Biochemist: The target is an ester cyclase, with this sequence: MSEDNKTSMQRLYQEVIGEGRIELIDELVSPGFVEHEAAPGLEPNRDGVKQFFGMFRAAAPDLTATVEDLIAEGDRVVARVWFSGTQTGELFGLPATGKQFRFQAIDILRFEEGLAVEHWGVTDMAGLMGQLGAPAPETAGTA

The starting binder is a nanobody: DVQLQASGGGSVQAGGSLRLSCVASQNILEDYFLGWYRQVPGSQRERVALISYGMIFYAGSVEGRFTISRDNAKNSIYLQMNNLKPEDSAVYYCRAFGRDDYWGQGTQVTVSS

The predicted pose of the binder on its target:
């Protein structure tokens, strides 16, 4: 069970993200999936995850994921992963830069009956956006 | 369906200031990427300022002179434009986007030399 869950999570990184097989999300992720790290404007569900990776791969068709740690306990699998690629299209509002990027994330998936049902994550978005642009800190609408 | 209403444009002399406002018809600004864009006739819209993942990005031509901000309680996005130059003359559009892509109708800014 925990080894099967680890294998499923690796397939999400390798086959869905790295190879662009977005349709496999329907085989690996439950229809009732809940996303706690939804991207801006996307639904916190399975369809939102499909849209996110579809958009990301459109902007970086060579996107790959390298799993550094994969730890299972009970119904949960935790991965420490590096994502890398080249930005050749618009991404998160930033125009195509042609720059290579590399950033880390920690992902937690909960599984039921061999399907991913819930995700939590922490992603180094500041690192990614800093590599693609020259950000300034956001200030509130007061000044 | 969400509507964005941009206002605050006008005519100013070079060196002057203007503050643009953009009001959303619904409370969505926390969940979307936010930006200001501008367009002169015959050109493509260019990004002026962007809020993305809590970080702000400016076009090089406006950095240090323009400030994007938002007030989520008022469903509003702002662009403070200081030290305006004739080349800043354009129609300015606000944008809220992500899954969906919403644009304001634009507000004209004209800077005379």
């Amino acid at each position: 069970m925990s080894e099967d869950n680890k294998t499923s999570m690796q397939r999400l990184y390798q086959e869905v993200i790295g190879e662009g097989r977005i349709e496999l999300i329907d085989e690996l992720v439950s229809p009732g999936f809940v996303e706690h790290e939804a991207a801006p404007g996307l639904e916190p569900n399975r369809d939102g995850v499909k849209q996110f990776f579809g958009m990301f791969r459109a902007a970086a068709p060579d996107l790959t994921a390298t799993v550094e740690d994969l730890i299972a306990e009970g119904d949960r699998v935790v991965a420490r992963v590096w994502f890398s690629g080249t930005q050749t299209g618009e991404l998160f509002g930033l125009p195509a830069t042609g720059k290579q990027f590399r950033f880390q994330a920690i992902d937690i998936l909960r599984f039921e009956e061999g399907l991913a049902v819930e995700h939590w994550g922490v992603t180094d978005m500041a690192g990614l956006m800093g590599q693609l642009g020259a950000p300034a800190p956001e200030t509130a609408g007061t000044a | 369906d969400v509507q964005l209403q941009a206002s605050g444009g006008g005519s100013v002399q070079a060196g002057g200031s203007l503050r643009l406002s953009c009001v959303a018809s619904q409370n969505i600004l926390e969940d979307y990427f936010l930006g200001w864009y501008r367009q002169v006739p015959g050109s493509q819209r260019e990004r002026v300022a962007l809020i993305s993942y809590g970080m702000i990005f400016y076009a090089g031509s406006v950095e240090g002179r323009f400030t994007i901000s938002r007030d989520n309680a008022k469903n509003s996005i702002y662009l403070q434009m200081n030290n305006l130059k004739p080349e800043d003359s354009a129609v300015y559009y606000c944008r809220a986007f992500g899954r969906d892509d919403y644009w304001g109708q634009g507000t004209q800014v004209t800077v005379s030399s």

Where do they meet?

Structural biologist: On the target's loops around P40 and F92, its helix carrying M125 and M129, and its stretch from G133 to E138. The nanobody's CDR2 makes most of the contacts. All structures and outcomes here are computed, with no experiment behind them.

Biochemist: The first candidate has I51→L and Y53→R in CDR2. I51 touches target E138, and Y53 lies against target P40, F92 and M125. Does the pair compromise binding?

Structural biologist: Yes, severely, in the prediction. No reliable pose emerges. A charged arginine may suit that nonpolar patch poorly, but the mutations aren't separated.

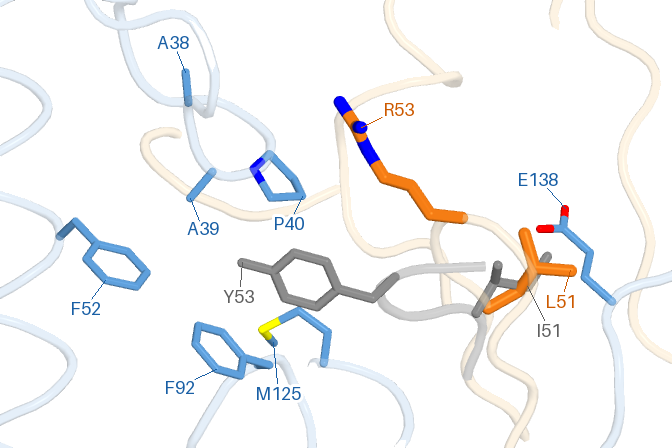
Y53→R and I51→L are overlaid on the earlier pose near target P40, F92, M125 and E138, with old side chains gray, new ones orange and target residues blue. Dashes in these pictures mark polar contacts in a single prediction; a bond that most other predictions lack is treated as absent in the text.

Biochemist: I56 shares a backbone hydrogen bond with target A136 and touches P137 and E138, while F57 covers target L94, M129 and G133 to P135. Is binding preserved, improved or reduced after I56→D and F57→A?

Structural biologist: Predicted binding is greatly reduced, and the binder's placement is uncertain. Stripping two hydrophobic side chains probably costs too much packing.

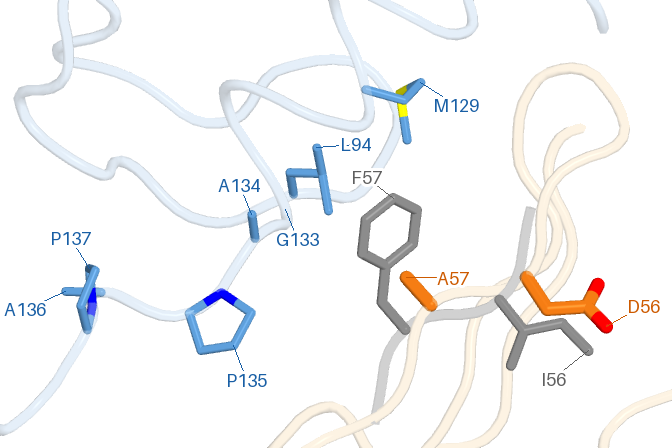
F57→A and I56→D are shown with target L94, M129 and G133 to P137.

Biochemist: In CDR1, D31 bonds backbone to backbone with target G41. Does D31→T loosen the hold?

Structural biologist: No, the modelled hold becomes firmer, making this the incumbent, the design that further mutations build on. Threonine keeps the same bond, so the contacts don't explain the gain.

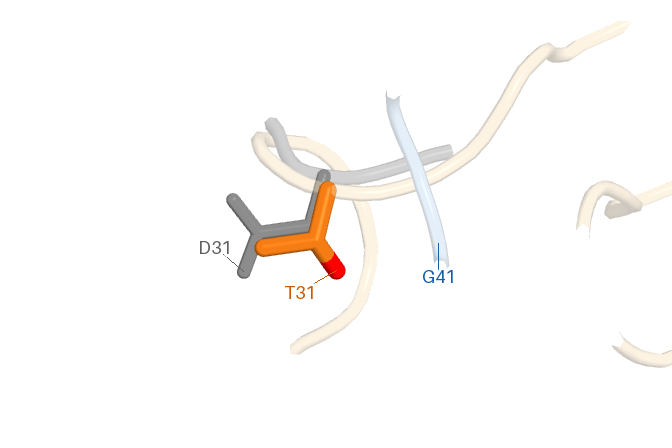
D31→T is shown beside target G41.

Biochemist: CDR2's S52 hydrogen-bonds to the backbone of target F92, and I56 to that of A136. Do S52→V and I56→V compromise binding?

Structural biologist: Yes, predicted binding weakens. V52 rests against target F92 without the hydrogen bond, while V56 keeps its bond and touches target A136 and E138. Either the lost hydroxyl or the shorter side chain at 56 could matter.

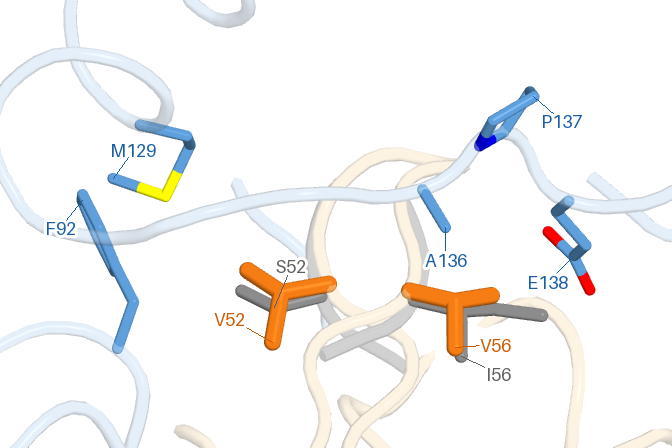
I56→V and S52→V appear with target F92, A136 and E138.

Biochemist: What becomes of binding when I56→V comes with R99→N in CDR3, where arginine touches target L42?

Structural biologist: It is predicted to fall. N99 touches target L42 and Q51, and V56 still bonds to target A136. Both weaker valine candidates share I56→V, which makes it a suspect without isolating it.

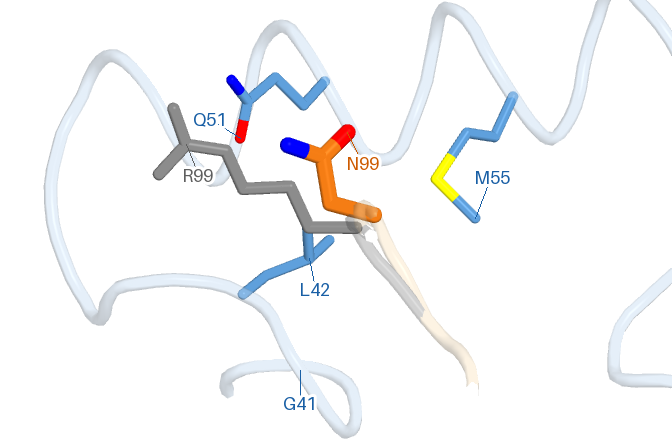
R99→N is shown near target G41, L42 and Q51.

Biochemist: Next come S52→V and F57→N, replacing the serine bonded to target F92 and the ring lying over target L94, M129 and G133 to P135. Is the hold reduced?

Structural biologist: No, the computed hold is firmer, and both mutations join the incumbent. V52 meets target F92 and M129. N57 touches target L94 and A134 and hydrogen-bonds to the G133 backbone. Valine may take over some of the ring's packing while asparagine adds a polar anchor. Binder G54 also gains a backbone bond with target E138.

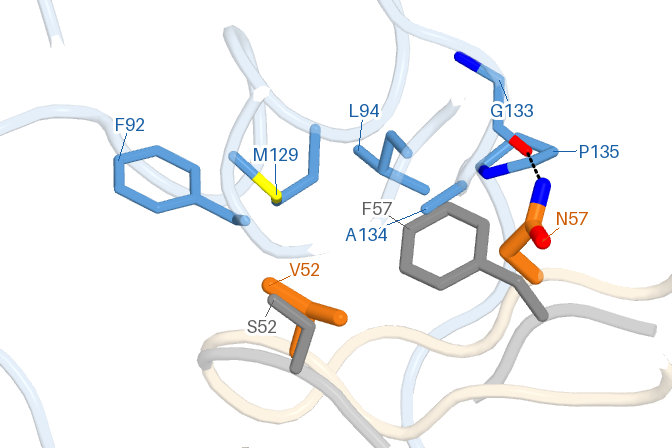
F57→N and S52→V appear with target F92, L94, M129 and G133.

Biochemist: R99 now touches target L42 and forms a salt bridge with E43. Does R99→D compromise binding?

Structural biologist: No, it roughly matches the incumbent in the prediction and isn't kept. D99 retains only the contact with target L42, so the salt bridge seems dispensable.

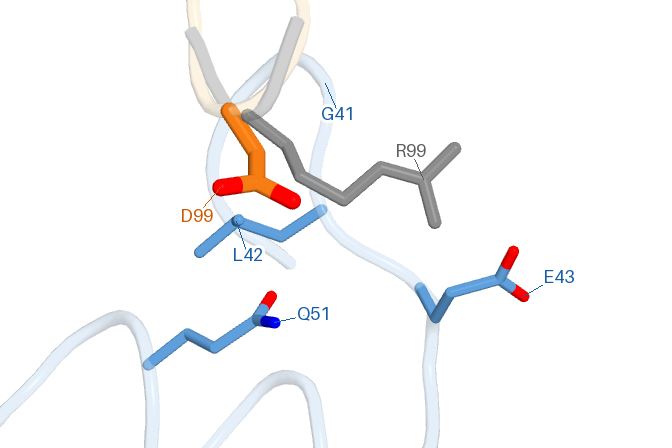
R99→D is shown near target L42 and E43.

Biochemist: CDR2's M55 lies against target A126, M129 and A134 to P137. Is binding preserved, improved or reduced by M55→F with R99→N?

Structural biologist: Improved, as modelled, and both are carried forward. F55 reaches target M125 while giving up P135 and A136, and N99 touches target G41 and L42. The ring plausibly fits the helix's nonpolar face better, though either mutation could contribute.

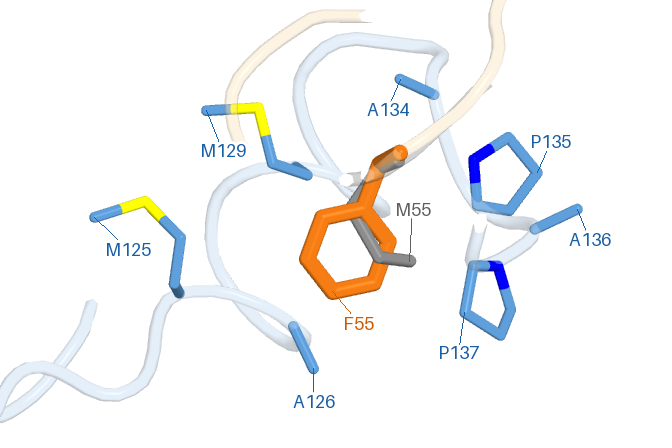
M55→F appears with target M125, A126, M129 and P137.

Biochemist: CDR2's L50 rests on target G93 and L94, and CDR3's F97 on target F92 and G93. Do L50→R and F97→Y weaken the hold?

Structural biologist: Yes, the expected hold is far weaker, with no trustworthy pose. Burying a charge or a hydroxyl against this nonpolar loop may be costly.

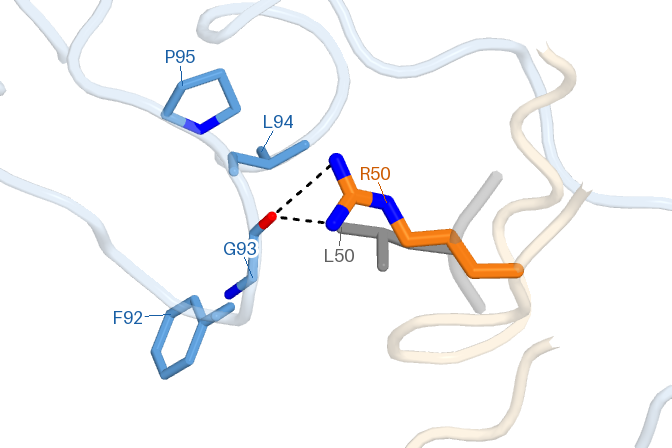
L50→R is shown beside target F92 to P95.

Biochemist: T31 has its backbone bond to target G41, and V52 touches target F92 and M129. Do T31→F and V52→L compromise binding?

Structural biologist: Yes, predicted binding drops sharply. Yet F31 keeps the bond, and L52 adds target L94 to its contacts. The extra bulk may fit poorly, but the contacts don't show why.

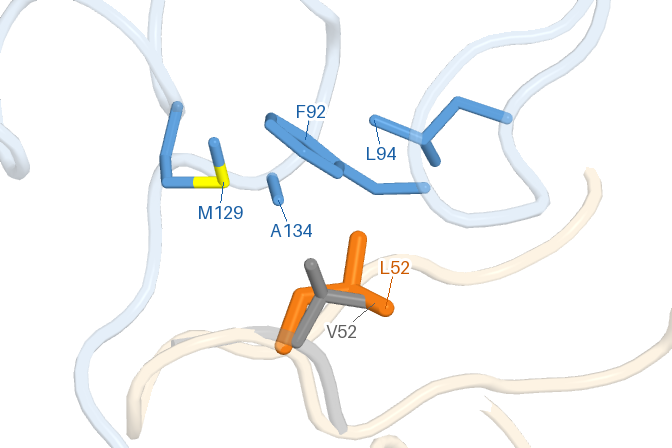
V52→L appears among target F92, L94 and M129.

Biochemist: G54 in CDR2 bonds to the backbone of target E138. Is binding preserved, improved or reduced after G54→A?

Structural biologist: Greatly reduced, by the prediction. Alanine finds no stable contact, and I56 loses its bond to target A136. Glycine probably permits a backbone shape that aligns both bonds.

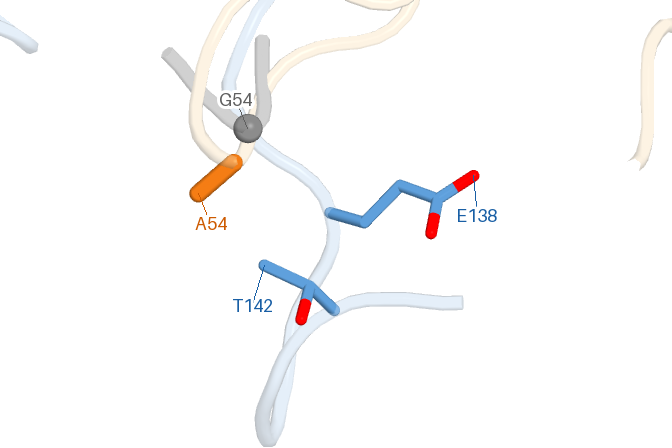
G54→A is shown with target E138 and T142.

Biochemist: T31 bonds to target G41, which CDR3's D100 only grazes. Do T31→G and D100→S loosen the hold?

Structural biologist: No, the modelled hold is about the same, so the incumbent stays. G31 keeps the bond, which needs no side chain, and S100 remains peripheral.

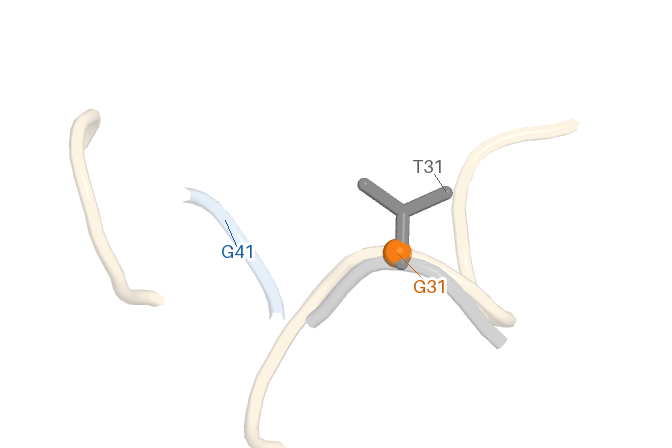
T31→G is shown beside target G41.

Biochemist: I56 bonds to target A136 and leans on E138. Does I56→E compromise binding?

Structural biologist: Yes, the predicted loss is large. E56 makes no lasting contact, and G54's bond to target E138 disappears too. Repulsion between the two glutamates may push the segments apart.

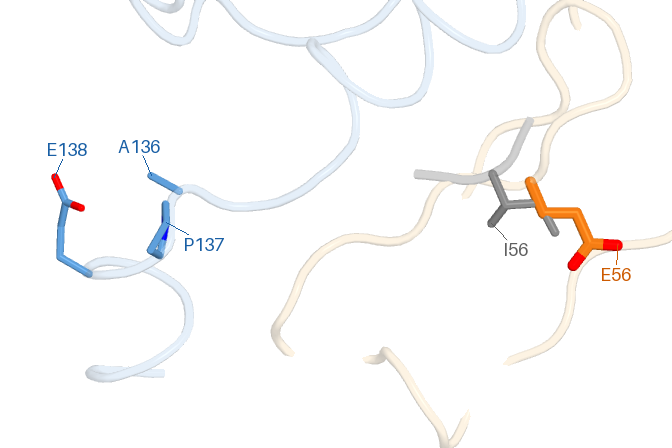
I56→E appears with target A136, P137 and E138.

Biochemist: Y53 touches target P40, F92, M125 and M129, and N99 touches target G41 and L42. How does binding fare after Y53→Q and N99→R?

Structural biologist: It is predicted to fall steeply. Q53 keeps the methionines but loses target P40 and F92, while R99 regains its salt bridge to target E43. Since position 99 tolerates a charge reversal, the missing ring is the likelier cause.

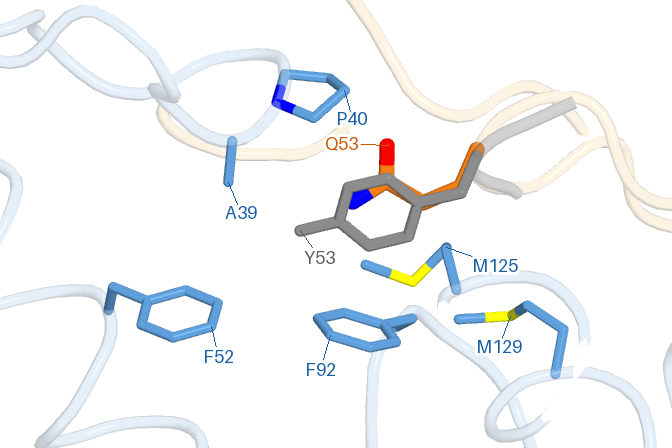
Y53→Q is shown among target P40, F92, M125 and M129.

Biochemist: Does G54→N, at the glycine bonded to target E138, reduce the hold?

Structural biologist: Yes, the computed hold is much reduced. N54 loses that bond and merely brushes target P137. As with alanine, a side chain here seems to disturb the loop.

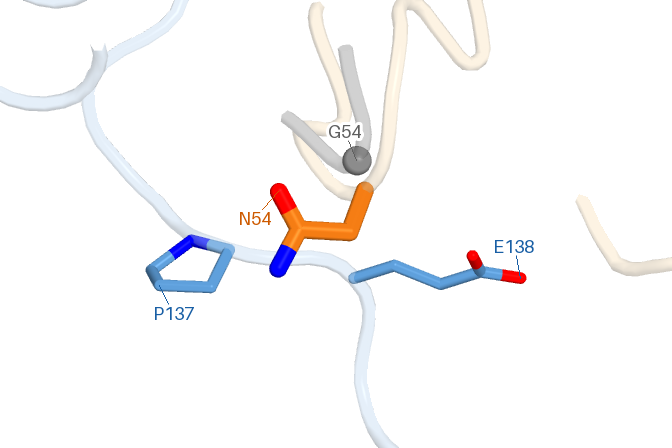
G54→N appears near target P137 and E138.

Biochemist: Which design comes out best?

Structural biologist: The one carrying D31→T, S52→V, M55→F, F57→N and R99→N. Its interface is confidently modelled, and it is predicted to bind far better than the start: DVQLQASGGGSVQAGGSLRLSCVASQNILETYFLGWYRQVPGSQRERVALIVYGFINYAGSVEGRFTISRDNAKNSIYLQMNNLKPEDSAVYYCRAFGNDDYWGQGTQVTVSS

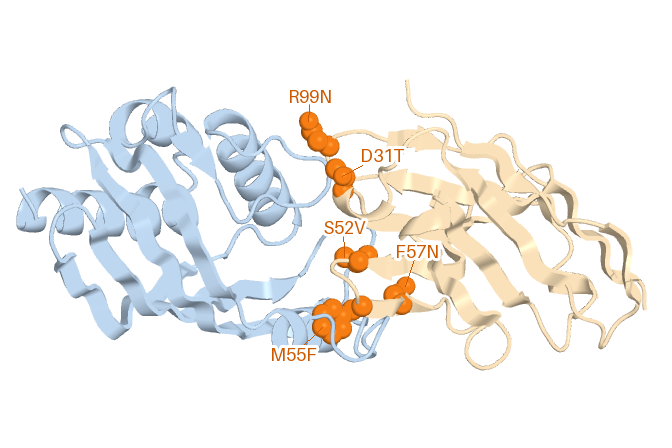
The whole final complex shows the target in pale blue and the binder in pale orange, with side chains changed from the start as orange spheres.

Biochemist: So what does this target want from a binder?

Structural biologist: The predictions favor a largely hydrophobic CDR2. Binder Y53 bridges target P40, F92 and the helix, with F55 on the helix and a compact V52 alongside. L50 and CDR3's F97 cover the target loop around G93.

They also favor hydrogen bonds to the target's backbone, from binder G54 to E138, I56 to A136 and N57 to G133. Position 31 bonds to target G41 through its backbone, with threonine preferred to aspartate, while 99 appears not to need a positive charge.

They argue against replacing G54 or putting an acid at 56. Less certainly, since these mutations come in pairs, they argue against losing the ring at 53, shortening 56, charging 50, or adding bulk at 31 and 52 beyond threonine and valine.